Mutations in a nanobody designed against a CdiI immunity protein domain-containing protein

The target is a CdiI immunity protein domain-containing protein from Cytophagales.

Target sequence, possibly a single domain: MSLEEQHPSLFQFFAGYFPEADLDGLTDVEVVADFKKKNPQQVVQETQTALKKIPKEDSVLQEIANEANRYFETTEDAWQWVQMIRVELEK

Starting nanobody, numbered sequentially along the chain: EVQLVESGGGLVQPGGSLRLSCVGSGRSFDPKSVGWYRQAPGQEPEFLARIKRGGRERYADSVKGRFTISRDLAKSTVYLQMDYLKPEDTAVYYCNAIGAGEGFNAWGQGTQVTVSS

Co-folded model of the target and the binder:
């Protein structure tokens, strides 16, 4: 079951904003800032809520990484990255 | 600003077919992907299908085999062919474009599909 099927709001966030960020000259932190600037607060809050509910499970973390075009060697590395994104989204 | 306009919804009997259209417009409409969702009253939105710029398609398990996504690049149009329609398919259908300029996702206004005798 795809990320989009399981977590539509997270798909919109990760697949919409992250895959080519380095070609646009953006860091991950800047991508999060751009998302918060371009979207209504309700959408941002919905994304925050969905991200808080993500379990530390390799299947969902690998789907997130895949949609964002990011690569992590371990589940722990992917988890730490997702937690960093969540913290940035909440600032 | 990118705009998406859905059309082709309507009333159809169970077992029937409909083809929905999503026409994209705007200065540089060139999305990374376009997909379809639906929402029935009192329910959460449900993903149905997506087609990427390269032509690869993805379907939700609930509609695989009955729904087909396709596109006409010359017309900036994405289609959803819906076959063997059931009353449970009754919903407002929305198209969504990812990466449609400016790095912002775009949504259409929706088109109503009603499957009833």
């Amino acid at each position: 079951m795809s990320l989009e099927e399981q977590h539509p709001s997270l798909f919109q966030f990760f697949a919409g904003y992250f895959p080519e960020a380095d070609l646009d000259g953006l860091t991950d932190v800047e991508v999060v800032a751009d998302f918060k600037k371009k979207n209504p607060q309700q959408v941002v809050q919905e994304t925050q809520t969905a991200l808080k509910k993500i379990p530390k499970e390799d299947s969902v973390l690998q789907e997130i990484a895949n949609e964002a075009n990011r690569y992590f060697e371990t589940t722990e590395d992917a988890w730490q990255w997702v937690q960093m994104i969540r913290v940035e989204l909440e600032k | 600003e990118v705009q998406l306009v859905e059309s082709g919804g309507g009333l159809v009997q169970p077992g029937g077919s409909l083809r929905l259209s999503c026409v994209g417009s705007g200065r540089s409409f060139d999305p990374k992907s376009v997909g379809w969702y639906r929402q029935a009253p009192g329910q959460e939105p449900e993903f149905l299908a997506r087609i990427k710029r390269g032509g690869r398609e993805r379907y939700a398990d609930s509609v695989k085999g009955r729904f087909t996504i396709s596109r006409d690049l010359a017309k900036s149009t994405v289609y959803l062919q819906m076959d063997y329609l059931k009353p449970e398919d009754t919903a407002v259908y929305y198209c969504n474009a990812i990466g449609a300029g400016e790095g912002f996702n775009a949504w259409g206004q929706g088109t109503q599909v009603t499957v009833s005798s």

Every structure described here, and every gain, loss or lack of change, is a computational estimate rather than a measurement.

Assuming the binder acquires Asn96Met, its complex with the target is predicted to be far less stable. In the starting design, which is the initial baseline, Asn96 of CDR3 forms a hydrogen bond with target Gln12. Methionine is longer and has no amide to continue that bond, so the site may need a compact polar group. The variant cannot be placed reliably on the target, and the mutation is dropped.

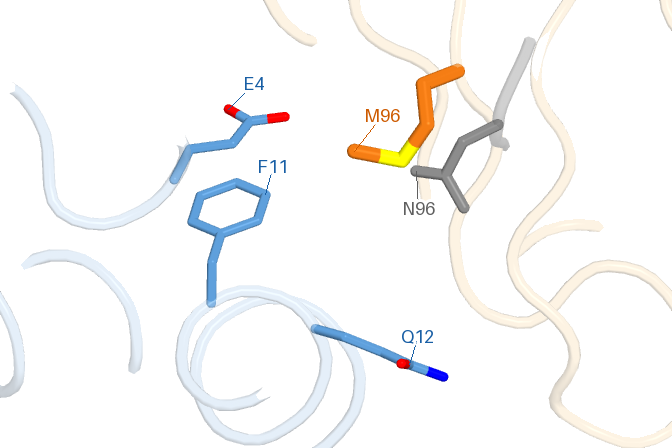
Asn96Met near target Glu4, Phe11 and Gln12, with the old side chain in gray, the new one in orange and target residues in blue. Each close-up shows one of several predicted models, with close polar atoms joined by dashes; a bond that most other predictions lack is treated as absent in the text.

Lys32Glu, in CDR1, is worth a look because it is predicted to impair binding. Binder Lys32 rests against target Glu20 and forms a salt bridge with it. Reversing the charge would put like charges together, a plausible cause of the loss, although the variant has no well-defined binding mode in which to check this. The baseline is unchanged.

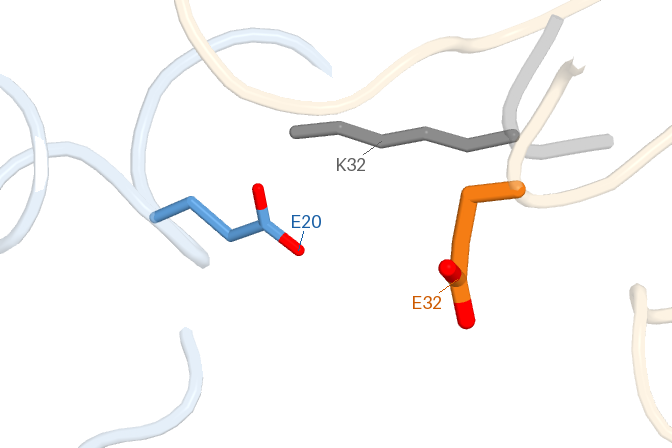
Lys32Glu beside target Glu20.

Arg50Lys, in CDR2, likely disfavors complex formation, and strongly so. Binder Arg50 lies against target Glu4 and Phe11 and forms a salt bridge with Glu4. Lysine keeps the charge but lacks the reach and the flat guanidinium group that suit both a carboxylate and an aromatic ring. No dependable arrangement of the complex emerges, suggesting that charge alone is insufficient, and Arg50 stays.

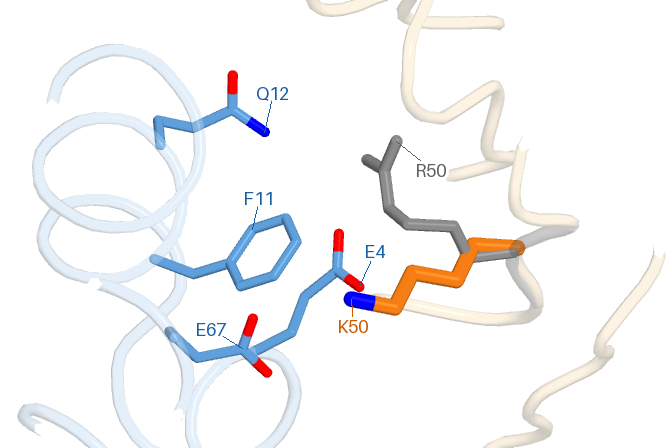
Arg50Lys overlaid on the baseline pose, with target Glu4, Phe11, Gln12 and Glu67.

With Arg50Tyr and Gly103Asn, the predicted association seems to deteriorate sharply. Tyrosine could in principle pack against target Phe11, but it cannot form the salt bridge to Glu4. Binder Gly103, in CDR3, has no persistent contact to lose. The variant's position on the target is uncertain and the mutations are not separated, though the result is consistent with a need for arginine at position 50. Neither is kept.

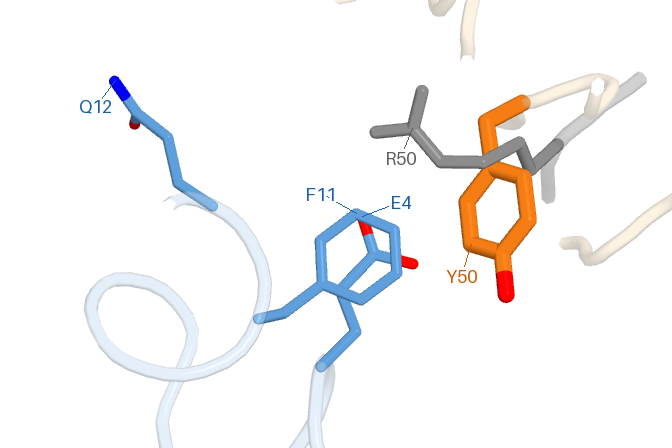
Arg50Tyr with target Glu4, Phe11 and Gln12.

The Phe29Leu and Lys32Phe variant loses predicted affinity. Both mutations are in CDR1, and position 29 makes no lasting target contact with either side chain. Phe32 gives up the lysine's contacts with target Glu20, and binder Arg53 in CDR2 takes over the salt bridge. Elsewhere, binder Asn105 loses its hydrogen bond to the backbone of target Gln12, and framework Trp107 no longer packs against that residue. The looser hold on Gln12 may explain the decline, but neither mutation can be singled out. The baseline stands.

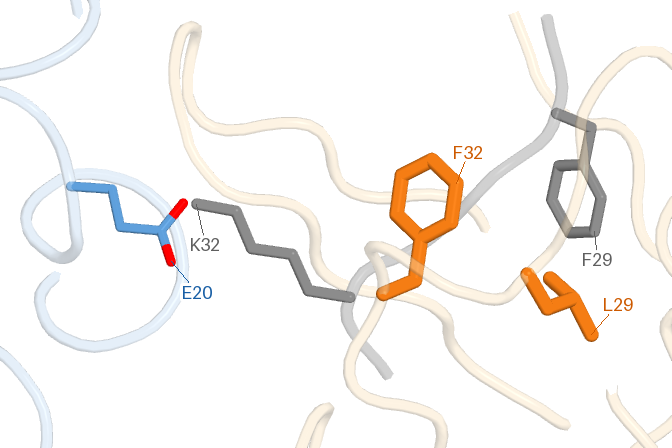
Lys32Phe and Phe29Leu, shown with target Glu20.

Assuming the binder acquires Arg58Lys and Asn105Trp, the complex is expected to be less stable. In the baseline, Arg58 of CDR2 forms a salt bridge with target Glu4, and Asn105 of CDR3 hydrogen bonds to Gln12, including its backbone. Lysine might reach the carboxylate less well, or tryptophan might be too bulky beside Gln12. The modelled complex is too uncertain to distinguish these possibilities, and both mutations are discarded.

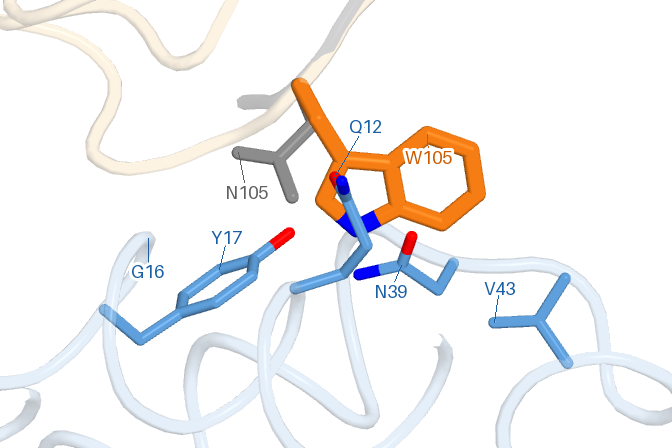
Asn105Trp with target Gln12, Gly16, Tyr17, Asn39 and Val43.

Gly103Arg is worth a look because it is predicted to improve binding. Where glycine has no stable contact, binder Arg103 packs against target Tyr17, Ala21, Asp24 and Leu26 and forms a salt bridge with Asp24. It also hydrogen bonds to the backbone of Tyr17 and, through its own backbone, to Lys38. A long side chain with a positive tip appears well matched to this mixed nonpolar and acidic surface. The variant becomes the baseline.

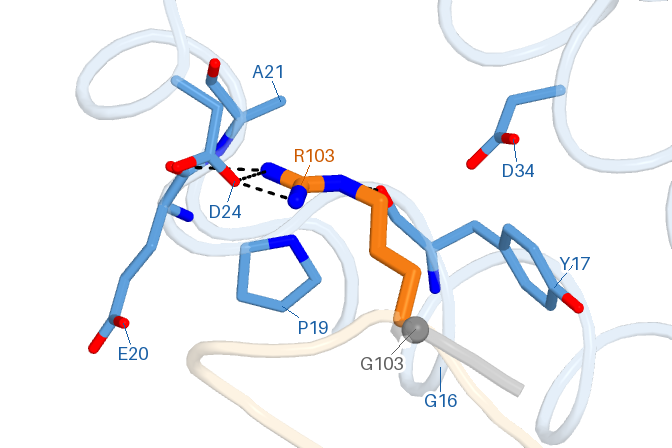
Gly103Arg with target Gly16, Tyr17, Pro19, Glu20, Ala21, Asp24 and Asp34.

Asn96Asp together with Ile98Leu likely disfavors complex formation by a wide margin. In the baseline, these CDR3 residues sit on the same target helix: Asn96 hydrogen bonds to Gln12, and Ile98 packs against Phe11, Gln12 and Gly16. Aspartate removes a hydrogen bond donor and brings negative charge toward an acidic target, while leucine shifts the branch point of a packed side chain. Either could be responsible, as no convincing complex is found. Neither is carried forward.

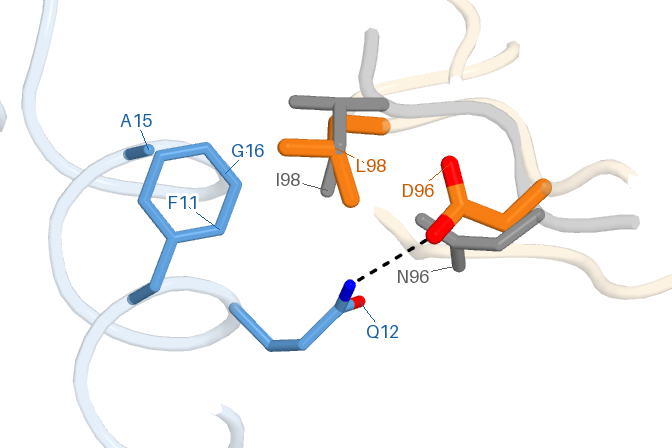
Ile98Leu and Asn96Asp with target Phe11, Gln12, Ala15 and Gly16.

With Gly101Arg and Asn105Val, both in CDR3, the predicted association seems to improve. Binder Arg101, like the glycine before it, only grazes target Glu20 and Asp24, although its charge complements theirs. Val105 gives up the asparagine's hydrogen bonds to target Gln12 but still packs against it and now touches Tyr17 as well. Those bonds therefore appear dispensable in this setting. The gain could reflect electrostatic attraction, nonpolar packing or both, and the pair enters the baseline.

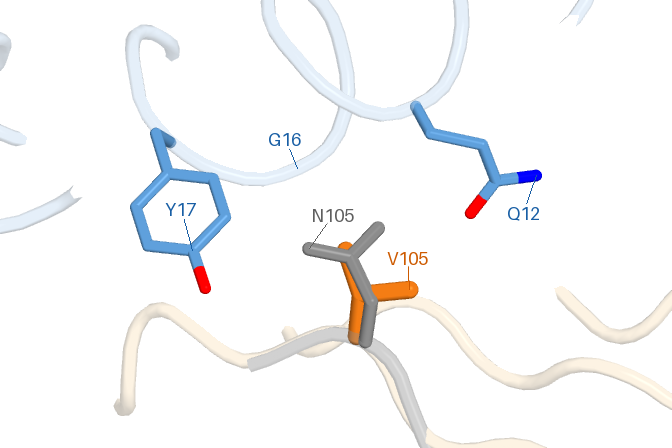
Asn105Val with target Gln12, Gly16 and Tyr17.

The Arg50Lys and Ile98Val variant loses much of its predicted affinity. Lysine again replaces the arginine that engages target Glu4 and Phe11, and valine shortens a side chain that now packs against Phe11, Gln12, Ala15 and Gly16. The binder finds no clear orientation on the target. Because Arg50Lys alone is already very damaging in the starting design, this result says little about valine. The baseline is retained.

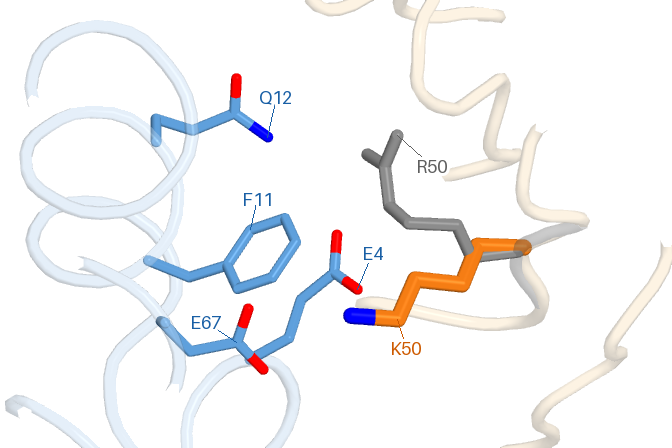
Arg50Lys superposed on the baseline pose, with target Glu4, Phe11, Gln12 and Glu67.

Assuming the binder acquires Ala100Lys and Arg103Gly in CDR3, the modelled complex will be much less stable. Baseline Arg103 packs against target Tyr17 and Leu26, forms salt bridges with Asp24 and Asp34, and makes a backbone hydrogen bond to Lys38, despite lying near that residue's positive charge. Glycine only brushes Gly16, Tyr17 and Lys38. Binder Ala100 lightly touches target Pro19 and Glu20, and Lys100 merely skims Glu20 without forming a salt bridge. A new backbone hydrogen bond from binder Glu102 to target Asp24 apparently does not compensate, and the pair is set aside.

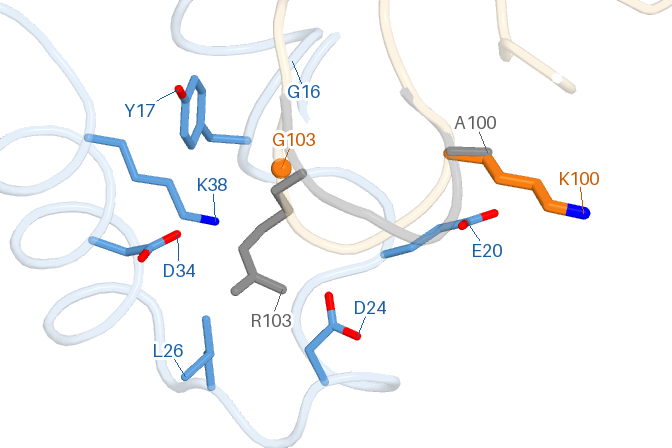
Arg103Gly and Ala100Lys with target Gly16, Tyr17, Glu20, Asp24, Leu26, Asp34 and Lys38.

Ala100Ile combined with Arg103Gly is worth a look because it is predicted to impair binding. Binder Ile100 packs against target Glu20, and Gly103 preserves the backbone hydrogen bond to Lys38, which may be why the decline is milder than in the preceding variant. The arginine's packing and salt bridges are again missing, making their loss the probable common cause. The baseline keeps Ala100 and Arg103.

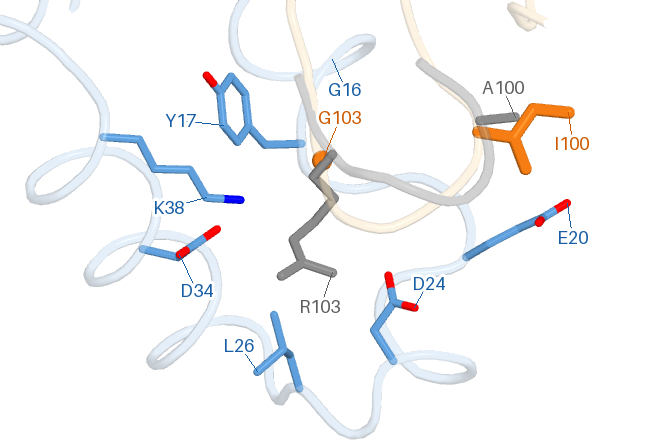
Arg103Gly and Ala100Ile with target Gly16, Tyr17, Glu20, Asp24, Leu26, Asp34 and Lys38.

Phe104Tyr, in CDR3, likely leaves complex formation essentially unaffected. Although binder Phe104 packs against target Tyr17 and Lys38 in the starting design, in the present baseline it has only a glancing contact with Gly16. Tyrosine behaves the same way, and its hydroxyl finds no partner on the target. Phe104 is retained.

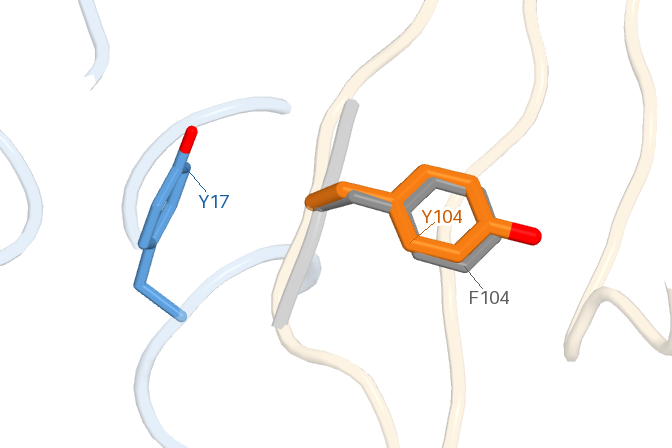
Phe104Tyr beside target Tyr17.

With Lys32Phe in CDR1 and Gly99Ser in CDR3, the predicted association seems to improve greatly. In this baseline, binder Lys32 has already lost its salt bridge and only skirts target Ala15 and Pro19. Phe32 makes no sustained contact, and Ser99 adds just a light touch on Gly16. The main changes lie elsewhere: binder Arg53 gains a salt bridge with target Glu20, Ala100 packs against Pro19, and Val105 stops packing against Gln12. The effect may be indirect, through loop shape, since the new side chains' own contacts do not explain it. Lys32Phe also appears in the unfavorable pairing with Phe29Leu, so its value may depend on context, and neither mutation can take sole credit. Both join the baseline.

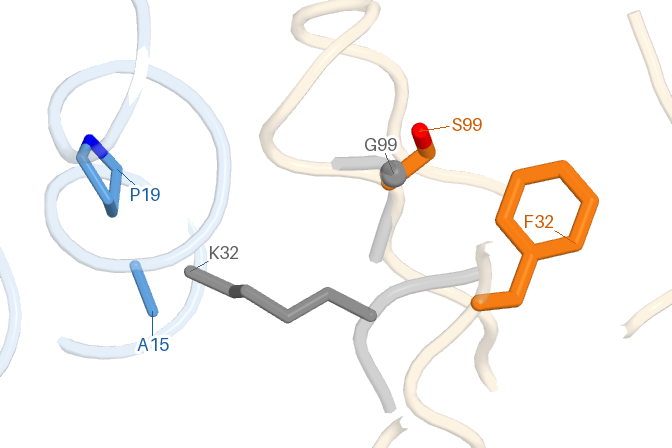
Lys32Phe and Gly99Ser with target Ala15 and Pro19.

The Arg101Tyr variant loses a great deal of predicted affinity. In the current baseline, binder Arg101 is fully engaged, packing against target Glu20 and Leu23 and forming a salt bridge with Asp24. Tyrosine preserves only the packing against Glu20. This single mutation suggests that bulk cannot substitute for a long, positively charged side chain at this acidic patch, and Arg101 stays.

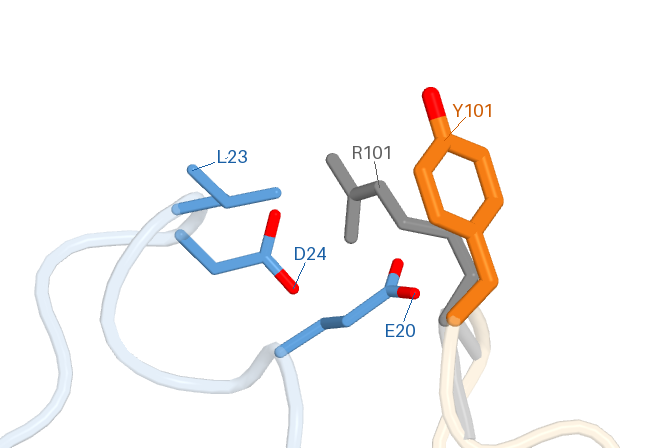
Arg101Tyr with target Glu20, Leu23 and Asp24.

Assuming the binder acquires Arg101Asn and Arg103Leu, the complex is predicted to be far less stable. Both arginines pair with target Asp24, and Arg103 also pairs with Asp34. Asparagine is short and neutral, and leucine, though it might pack against Tyr17 or Leu26, cannot form a salt bridge. No trustworthy bound structure is obtained, plausibly because charge complementarity is lost. The baseline is unchanged.

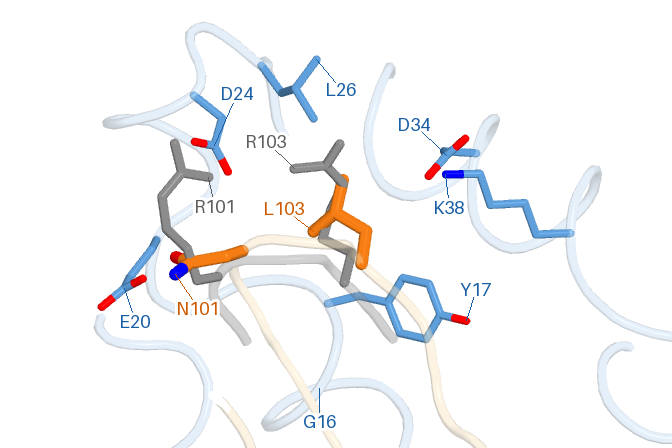
Arg103Leu and Arg101Asn with target Gly16, Tyr17, Glu20, Asp24, Leu26, Asp34 and Lys38.

The best design overall carries Lys32Phe, Gly99Ser, Gly101Arg, Gly103Arg and Asn105Val. Its interface is modelled with confidence, and it is predicted to bind far better than the starting design.

Final sequence: EVQLVESGGGLVQPGGSLRLSCVGSGRSFDPFSVGWYRQAPGQEPEFLARIKRGGRERYADSVKGRFTISRDLAKSTVYLQMDYLKPEDTAVYYCNAISARERFVAWGQGTQVTVSS

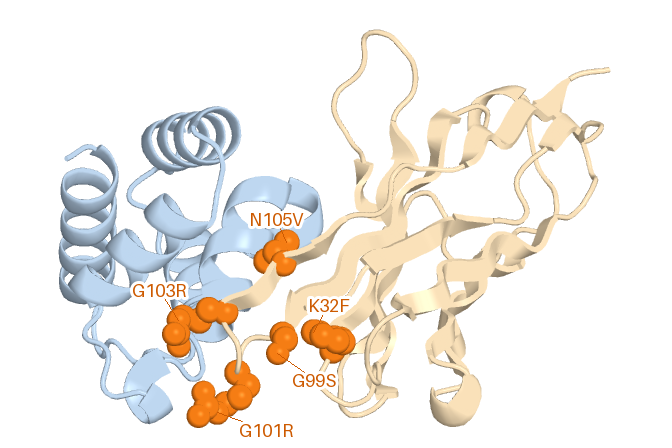
The whole final complex, with the target in pale blue, the binder in pale orange and side chains that differ from the start as orange spheres.

Overall, the predictions favor a binder that meets this target's acidic residues with arginines and fits closely against the helix bearing Phe11 and Gln12. Binder Arg50 and Arg58 pair with target Glu4, Arg53 with Glu20, Arg101 with Asp24, and Arg103 with Asp24 and Asp34. Arginines 50, 101 and 103 also pack against neighboring aromatic or aliphatic residues and have the clearest support. Target Phe11 and Gln12 appear to suit a small neutral amide at binder position 96 and a branched nonpolar residue at 98, where isoleucine is never changed alone. Framework Tyr37, Phe47, Ala60, Asp61 and Trp107 supply further, untested contacts across target Glu4, Glu5, Pro8 and Gln12.

The predictions argue against lysine at binder position 50, methionine at 96, glutamate at 32, and neutral replacements for the arginines at 101 and 103. Position 104 accepts phenylalanine or tyrosine, while Phe32, Ser99 and Val105 are favored only in the combinations examined.